# Editing a nanobody against serine and arginine rich splicing factor 11

The target is a portion of serine and arginine rich splicing factor 11, a protein involved in pre-mRNA splicing. The modelled site is a largely hydrophobic surface formed by two helices and neighboring loop and strand residues.

Target sequence: MNCTTNVVQVTNVSPSTTSEQMRMLFGFLGTIEELKLFPPDESPLPVTSRVCFVKFQESESVGVSQHLTNTVFVDRALIVVPFAEEGKSRAPSLMAESGPLPANRGL

Starting nanobody: QVQLVESGGGSVQAGGSLRLSCAASGSTSSIGVVGWFRQAPGKEREGVAALVRSIGITYYANSVKGRFTVSLDNAKNTVYLQMNSLKPEDTALYYCAASVAKEGMVFRPSFYQYWGQGTQVTVSA

Co-folded model of the target and the binder:
Amino acid sequence: MNCTTNVVQVTNVSPSTTSEQMRMLFGFLGTIEELKLFPPDESPLPVTSRVCFVKFQESESVGVSQHLTNTVFVDRALIVVPFAEEGKSRAPSLMAESGPLPANRGL
Amino acid sequence: QVQLVESGGGSVQAGGSLRLSCAASGSTSSIGVVGWFRQAPGKEREGVAALVRSIGITYYANSVKGRFTVSLDNAKNTVYLQMNSLKPEDTALYYCAASVAKEGMVFRPSFYQYWGQGTQVTVSA
């Protein structure tokens, strides 16, 4: 696991959870630079769960926020893991694999 | 000004339970977050649990999750830490802390402006 990231991925988020609720929750674990919830608040898509990415100002907050794993928020237990952005500095050997992660194209 | 007084500490055998109380007085309406910290001899003070009043969310360190529960009695201005399935490694001086901040890191001691004197919890094998 790469502990140098400032980003966490949060999964198993209730479809009724808003980006404001996520910001309030994670804002007590560190200063948030950026937060994105998918699908976004205004989306009419019928989903069974949402995914949230939280970028903190300090990488210490990535470790602290993992305490929220298995914490029930709204109606289900969250899963919080560090999210590493590896594709932007790939070595040639990593690019030779049919990568499932188009880090420079999919983000 | 806020004053915090902890109580409920004591000695218990492993597997036992204790409930700590943190009674707050003074300008308590300004308190947004109450946290519990502990410090074992020779170790740094560590965050155990926190309750954020505005969103009603509790936070737990992984070492106590599932065993400890924070609750709030607004009428008594008292926060509780129910500690179940206690282990010898839970032995520590337990502190209640309060913060008026509306954002910050609940497990960081510098987030809190008000502290109690602490109550000792000792868990024997």

Numbering runs sequentially along each chain, without an antibody scheme. All structures and outcomes here are computed, and none has been checked by experiment.

The binder's CDR2 loop lies against target M24, L25, F28, L29, L68 and F73. CDR3 also meets F28, and reaches target V64, H67 and the acidic pair E58 and E60. The starting nanobody is the first running best.

## Mutant 1: E103Y/V106M

Binder E103 grazes target F28, while V106 rests on that ring and shares a backbone hydrogen bond with F28. Predicted binding is greatly reduced. No reliable pose emerges; either larger side chain might crowd F28, but their effects cannot be separated.

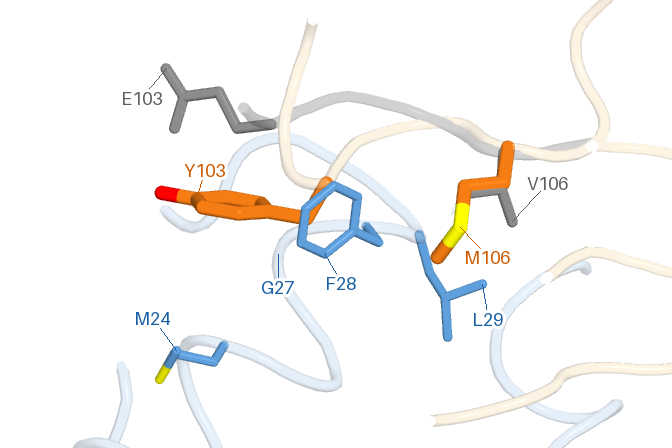
E103Y/V106M overlaid on the earlier pose near target G27 and F28, with old side chains gray, new ones orange and target residues blue. These views use one predicted model apiece and draw its polar contacts as dashes; the description keeps to bonds found in a majority of the models.

## Mutant 2: Y59L/R108K

Binder Y59 contacts target L25, F28, L29 and L68 and hydrogen-bonds to the L25 backbone; R108 forms salt bridges with target E58 and E60. Predicted binding is essentially unchanged, and the starting design stays. L59 keeps only L68 and K108 only E60, while binder I55 gains target L25. The contacts do not explain why these losses cost so little.

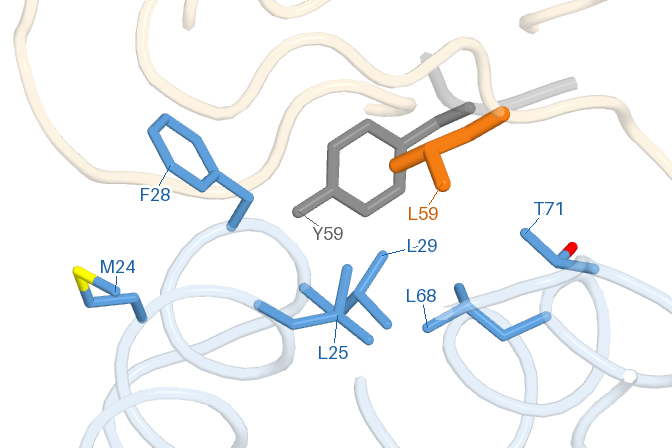
Y59L among target L25, F28, L29 and L68.

## Mutant 3: M105N/F107S

In CDR3, M105 lies against target L29, G30 and S61, and F107 against V64 and H67. The calculation strongly disfavors the pair and cannot place the binder with confidence. Smaller polar side chains probably cover this hydrophobic surface poorly.

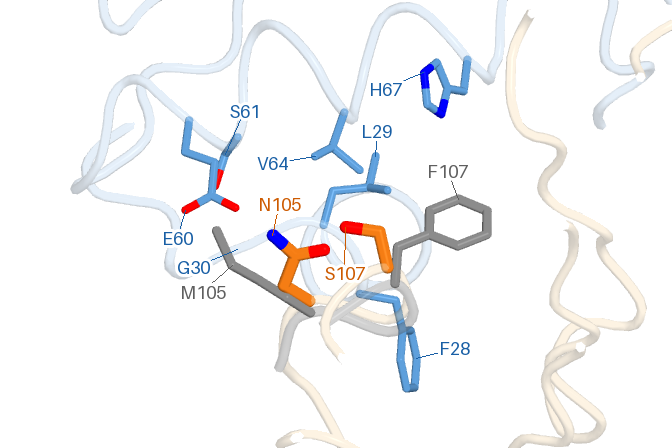
M105N/F107S beside target L29, S61, V64 and H67.

## Mutant 4: I55Q/Y59A

Binder I55 touches target M24 and F28, next to the leucine-rich patch under binder Y59. Predicted binding is sharply reduced, with no dependable pose. Removing nonpolar surface from two CDR2 positions at once is the likely cause.

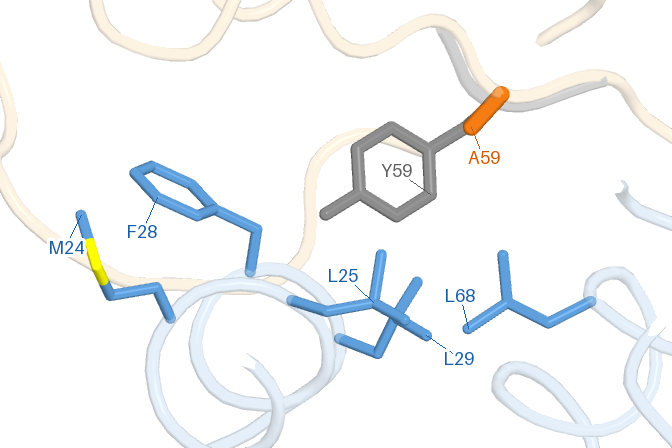
Y59A overlaid on the earlier pose near target L25, F28 and L68.

## Mutant 5: F107L

This edit replaces only the binder ring that covers target V64 and H67. It is disfavored by the calculation. Leucine scarcely reaches either residue, suggesting that this position needs a ring's length or flat face as well as hydrophobicity.

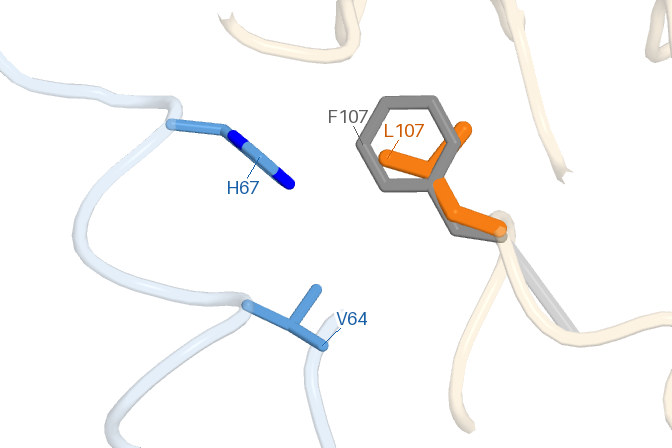
F107L opposite target V64 and H67.

## Mutant 6: I57L/G104L

Binder I57 sits against target L25 and F73, while G104 skims target G27 through G30. Predicted binding is much reduced, and the complex has no well-defined arrangement. There may be no room for a side chain at 104, although reshaping 57 could also contribute.

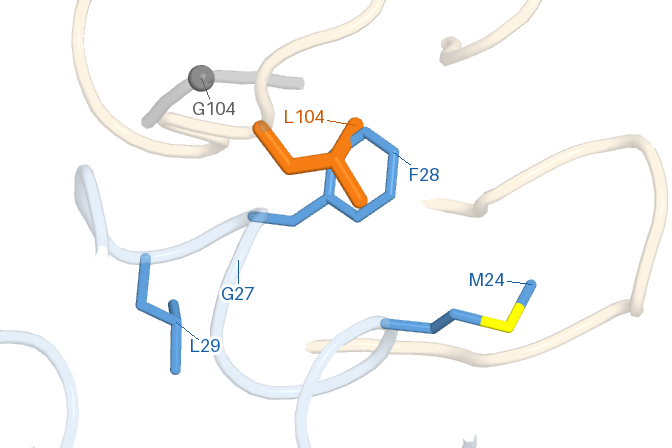
G104L overlaid on the earlier pose beside target G27, F28 and L29.

## Mutant 7: V106L/F107Y

Binder V106 contacts target F28, and F107 meets V64 and H67. Predicted binding is improved, and both edits enter the running best. L106 preserves the packing and backbone bond with F28; Y107 keeps its partners and adds target L29, though binder M105 loses target G30. Fuller coverage between the helices may explain the gain, but neither edit can be credited alone.

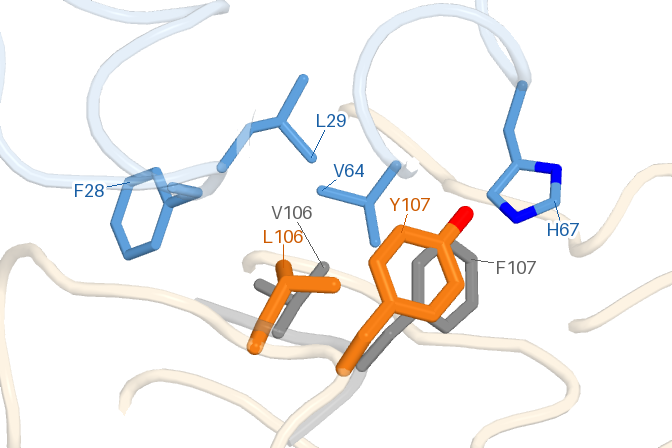
V106L/F107Y with target F28, L29, V64 and H67.

## Mutant 8: G104Y/Y107W

Binder G104 now makes backbone hydrogen bonds with target G27 and L29, and Y107 spans target L29, V64 and H67. This mutant is strongly disfavored by the calculation. No trustworthy pose results, perhaps because the added bulk holds CDR3 away from the target.

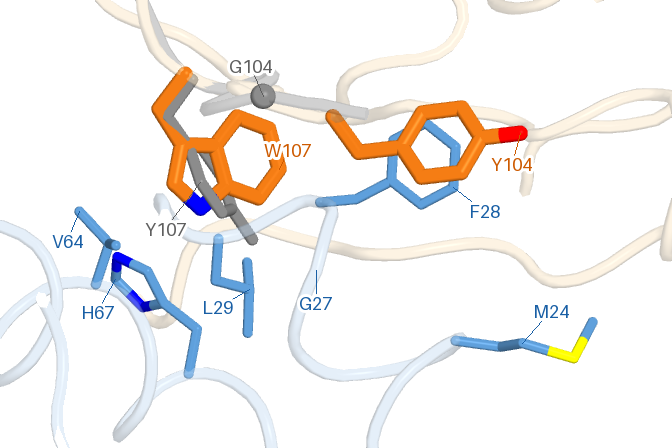
G104Y/Y107W overlaid on the earlier pose near target G27, L29, V64 and H67.

## Mutant 9: G104S

A small side chain is added to the binder glycine that pairs with the backbone of target G27 and L29. Predicted binding is greatly reduced, and placement becomes uncertain. This isolates position 104: the close backbone approach probably requires glycine's size or its unusual range of backbone angles.

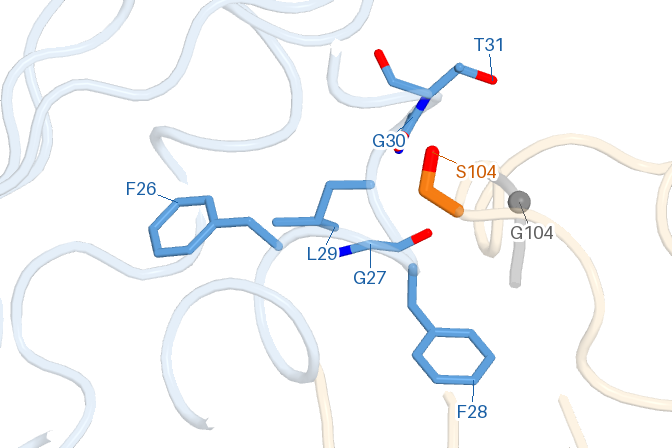
G104S overlaid on the earlier pose along target F26 through T31.

## Mutant 10: V52K/G104Y

Binder V52 leans on target F28, close to where G104 bonds to G27 and L29. The calculation heavily disfavors the combination and finds no convincing pose. Losing glycine could be enough to explain this, so the effect of lysine remains unknown.

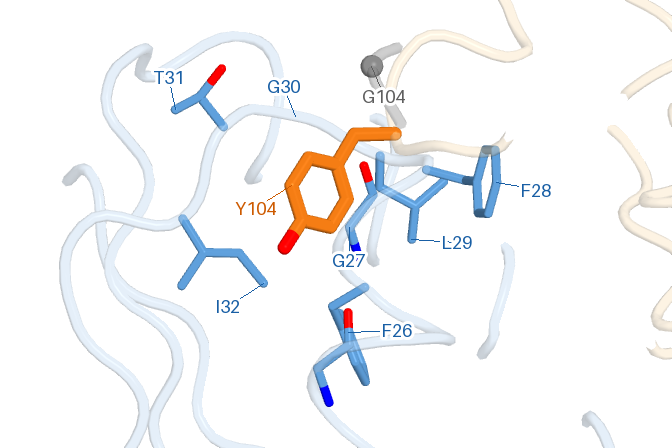
G104Y overlaid on the earlier pose near target G27, F28, L29 and G30.

## Mutant 11: I57V/Y107R

Binder I57 touches target L25 and F73; Y107 covers target L29, V64 and H67. Predicted binding is reduced by a wide margin. V57 retains both partners, but R107 keeps only V64. Binder Y59 also loses its packing against target L25, and framework K65 its bond to target T69. The contacts suggest that a flexible, charged side chain substitutes poorly for the ring.

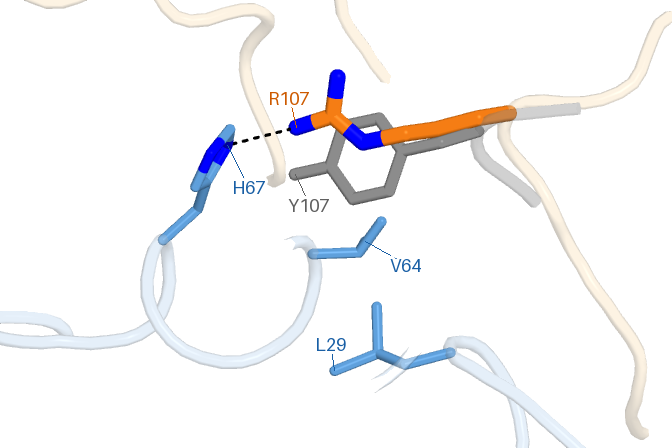
Y107R facing target L29, V64 and H67.

## Mutant 12: I57V

Here the only edit trims one carbon from the binder residue against target L25 and F73. The calculation favors it, and V57 joins the running best. Its partners are the same, so the contacts leave the gain unexplained. The result does identify Y107R as the damaging edit in mutant 11.

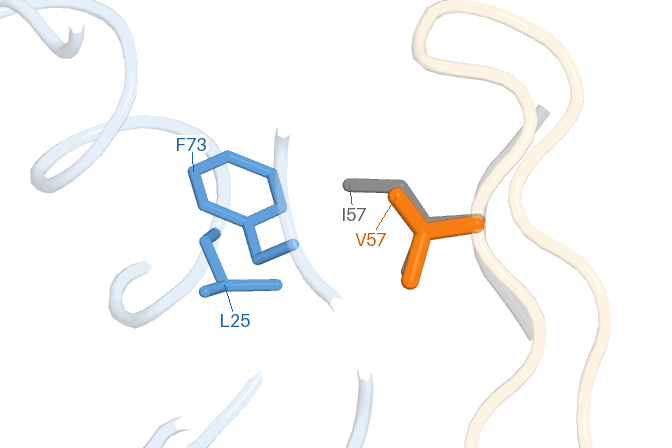
I57V beside target L25 and F73.

## Mutant 13: V57T/Y107F

A hydroxyl appears at binder 57, against target L25 and F73, and another leaves binder 107, against target L29, V64 and H67. Predicted binding is sharply reduced, with no reliable pose. Phenylalanine allowed a defined interface in the starting design, which casts suspicion on polar threonine, although the edits are not separated.

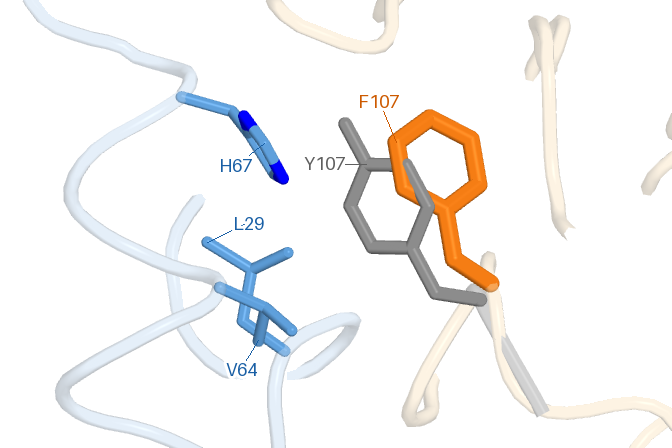
Y107F overlaid on the earlier pose with target L29, V64 and H67.

## Mutant 14: I55T/V57I

In the running best, I55 touches target M24, and V57 touches L25 and F73. The pair is strongly disfavored by the calculation, and the binder's position is unresolved. This sequence differs from mutant 7 only by I55T, suggesting that a shorter, polar side chain suits the surface around M24 poorly.

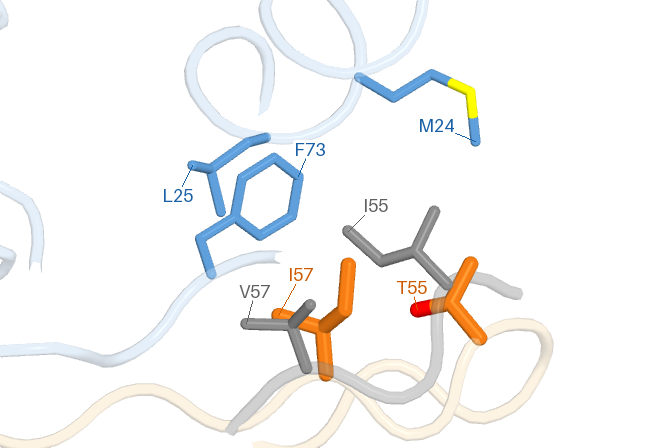
I55T/V57I overlaid on the earlier pose near target M24, L25 and F73.

## Mutant 15: G32N/G56D

Neither binder glycine, G32 in CDR1 or G56 in CDR2, makes a persistent target contact. Predicted binding is improved, and both edits are carried forward. N32 just brushes target F28, D56 has no lasting partner, and binder G104 loses a backbone bond to target G30. These contacts do not account for the gain; replacing glycines may make the loops less flexible.

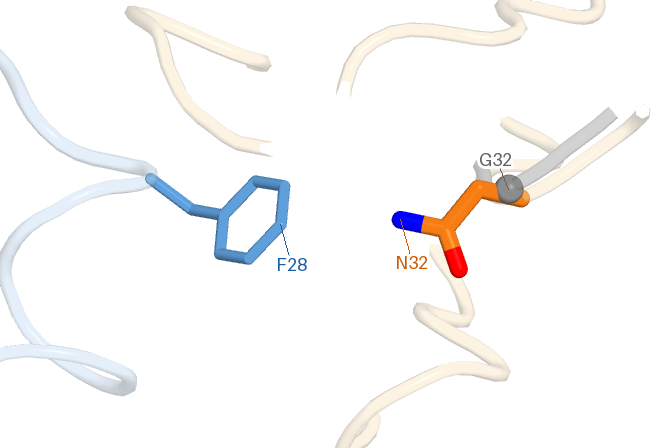
G32N near target F28.

## Mutant 16: Y59W

Binder Y59 sits among target L25, F28, L29 and L68, hydrogen-bonded to the L25 backbone. Tryptophan is disfavored by the calculation and is not kept. It bonds instead to the backbone of target V64 and lies against V64, H67 and L68. Despite some new contacts elsewhere, binder G104 and M105 lose interactions with target L29, and framework N62 loses its bond to H67. The larger ring seems to shift the interface.

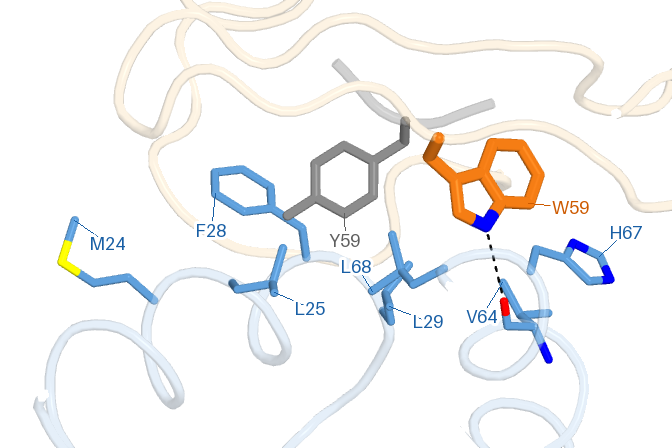
Y59W among target L25, F28, L29, V64, H67 and L68.

## The final design

The overall best is mutant 15, which carries G32N/G56D/I57V/V106L/F107Y. Its predicted binding is greatly improved over the start, and its interface is modelled with confidence.

Final sequence: QVQLVESGGGSVQAGGSLRLSCAASGSTSSINVVGWFRQAPGKEREGVAALVRSIDVTYYANSVKGRFTVSLDNAKNTVYLQMNSLKPEDTALYYCAASVAKEGMLYRPSFYQYWGQGTQVTVSA

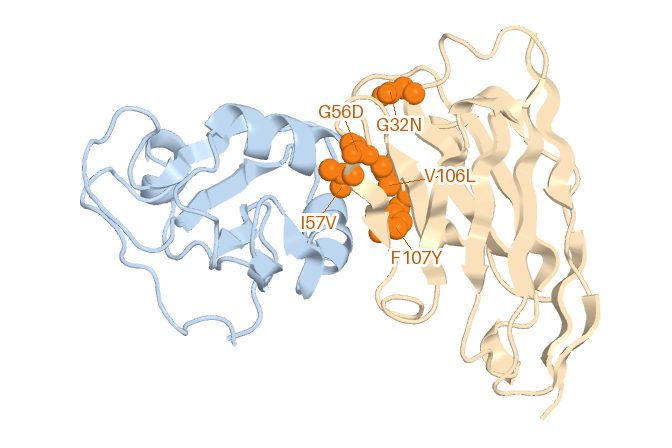
The final complex, with the target pale blue, the binder pale orange and side chains that differ from the start as orange spheres.

## What this target wants

The predictions favor a hydrophobic collar around target F28, supplied by binder V33, V52, I55, Y59, L106 and F111. Beside it, binder G104 and L106 pair with the backbone of target G27 to L29. Glycine is the choice at 104, where even serine is strongly disfavored.

At binder 107, the predictions prefer a six-membered aromatic ring over target V64 and H67, best seen as tyrosine together with L106. In CDR2 they favor isoleucine at 55, compact valine at 57, and tyrosine over tryptophan at 59, although leucine there is tolerated alongside R108K.

Polar contacts complete the rim: binder R108 meets target E58 and E60, and framework N62 and K65 engage target H67, with K65 also reaching T69. Binder N32 and D56 are favored as a pair despite little direct contact.

The calculations argue against any side chain at binder 104, against leucine or arginine at 107, and against polar replacements within the hydrophobic center.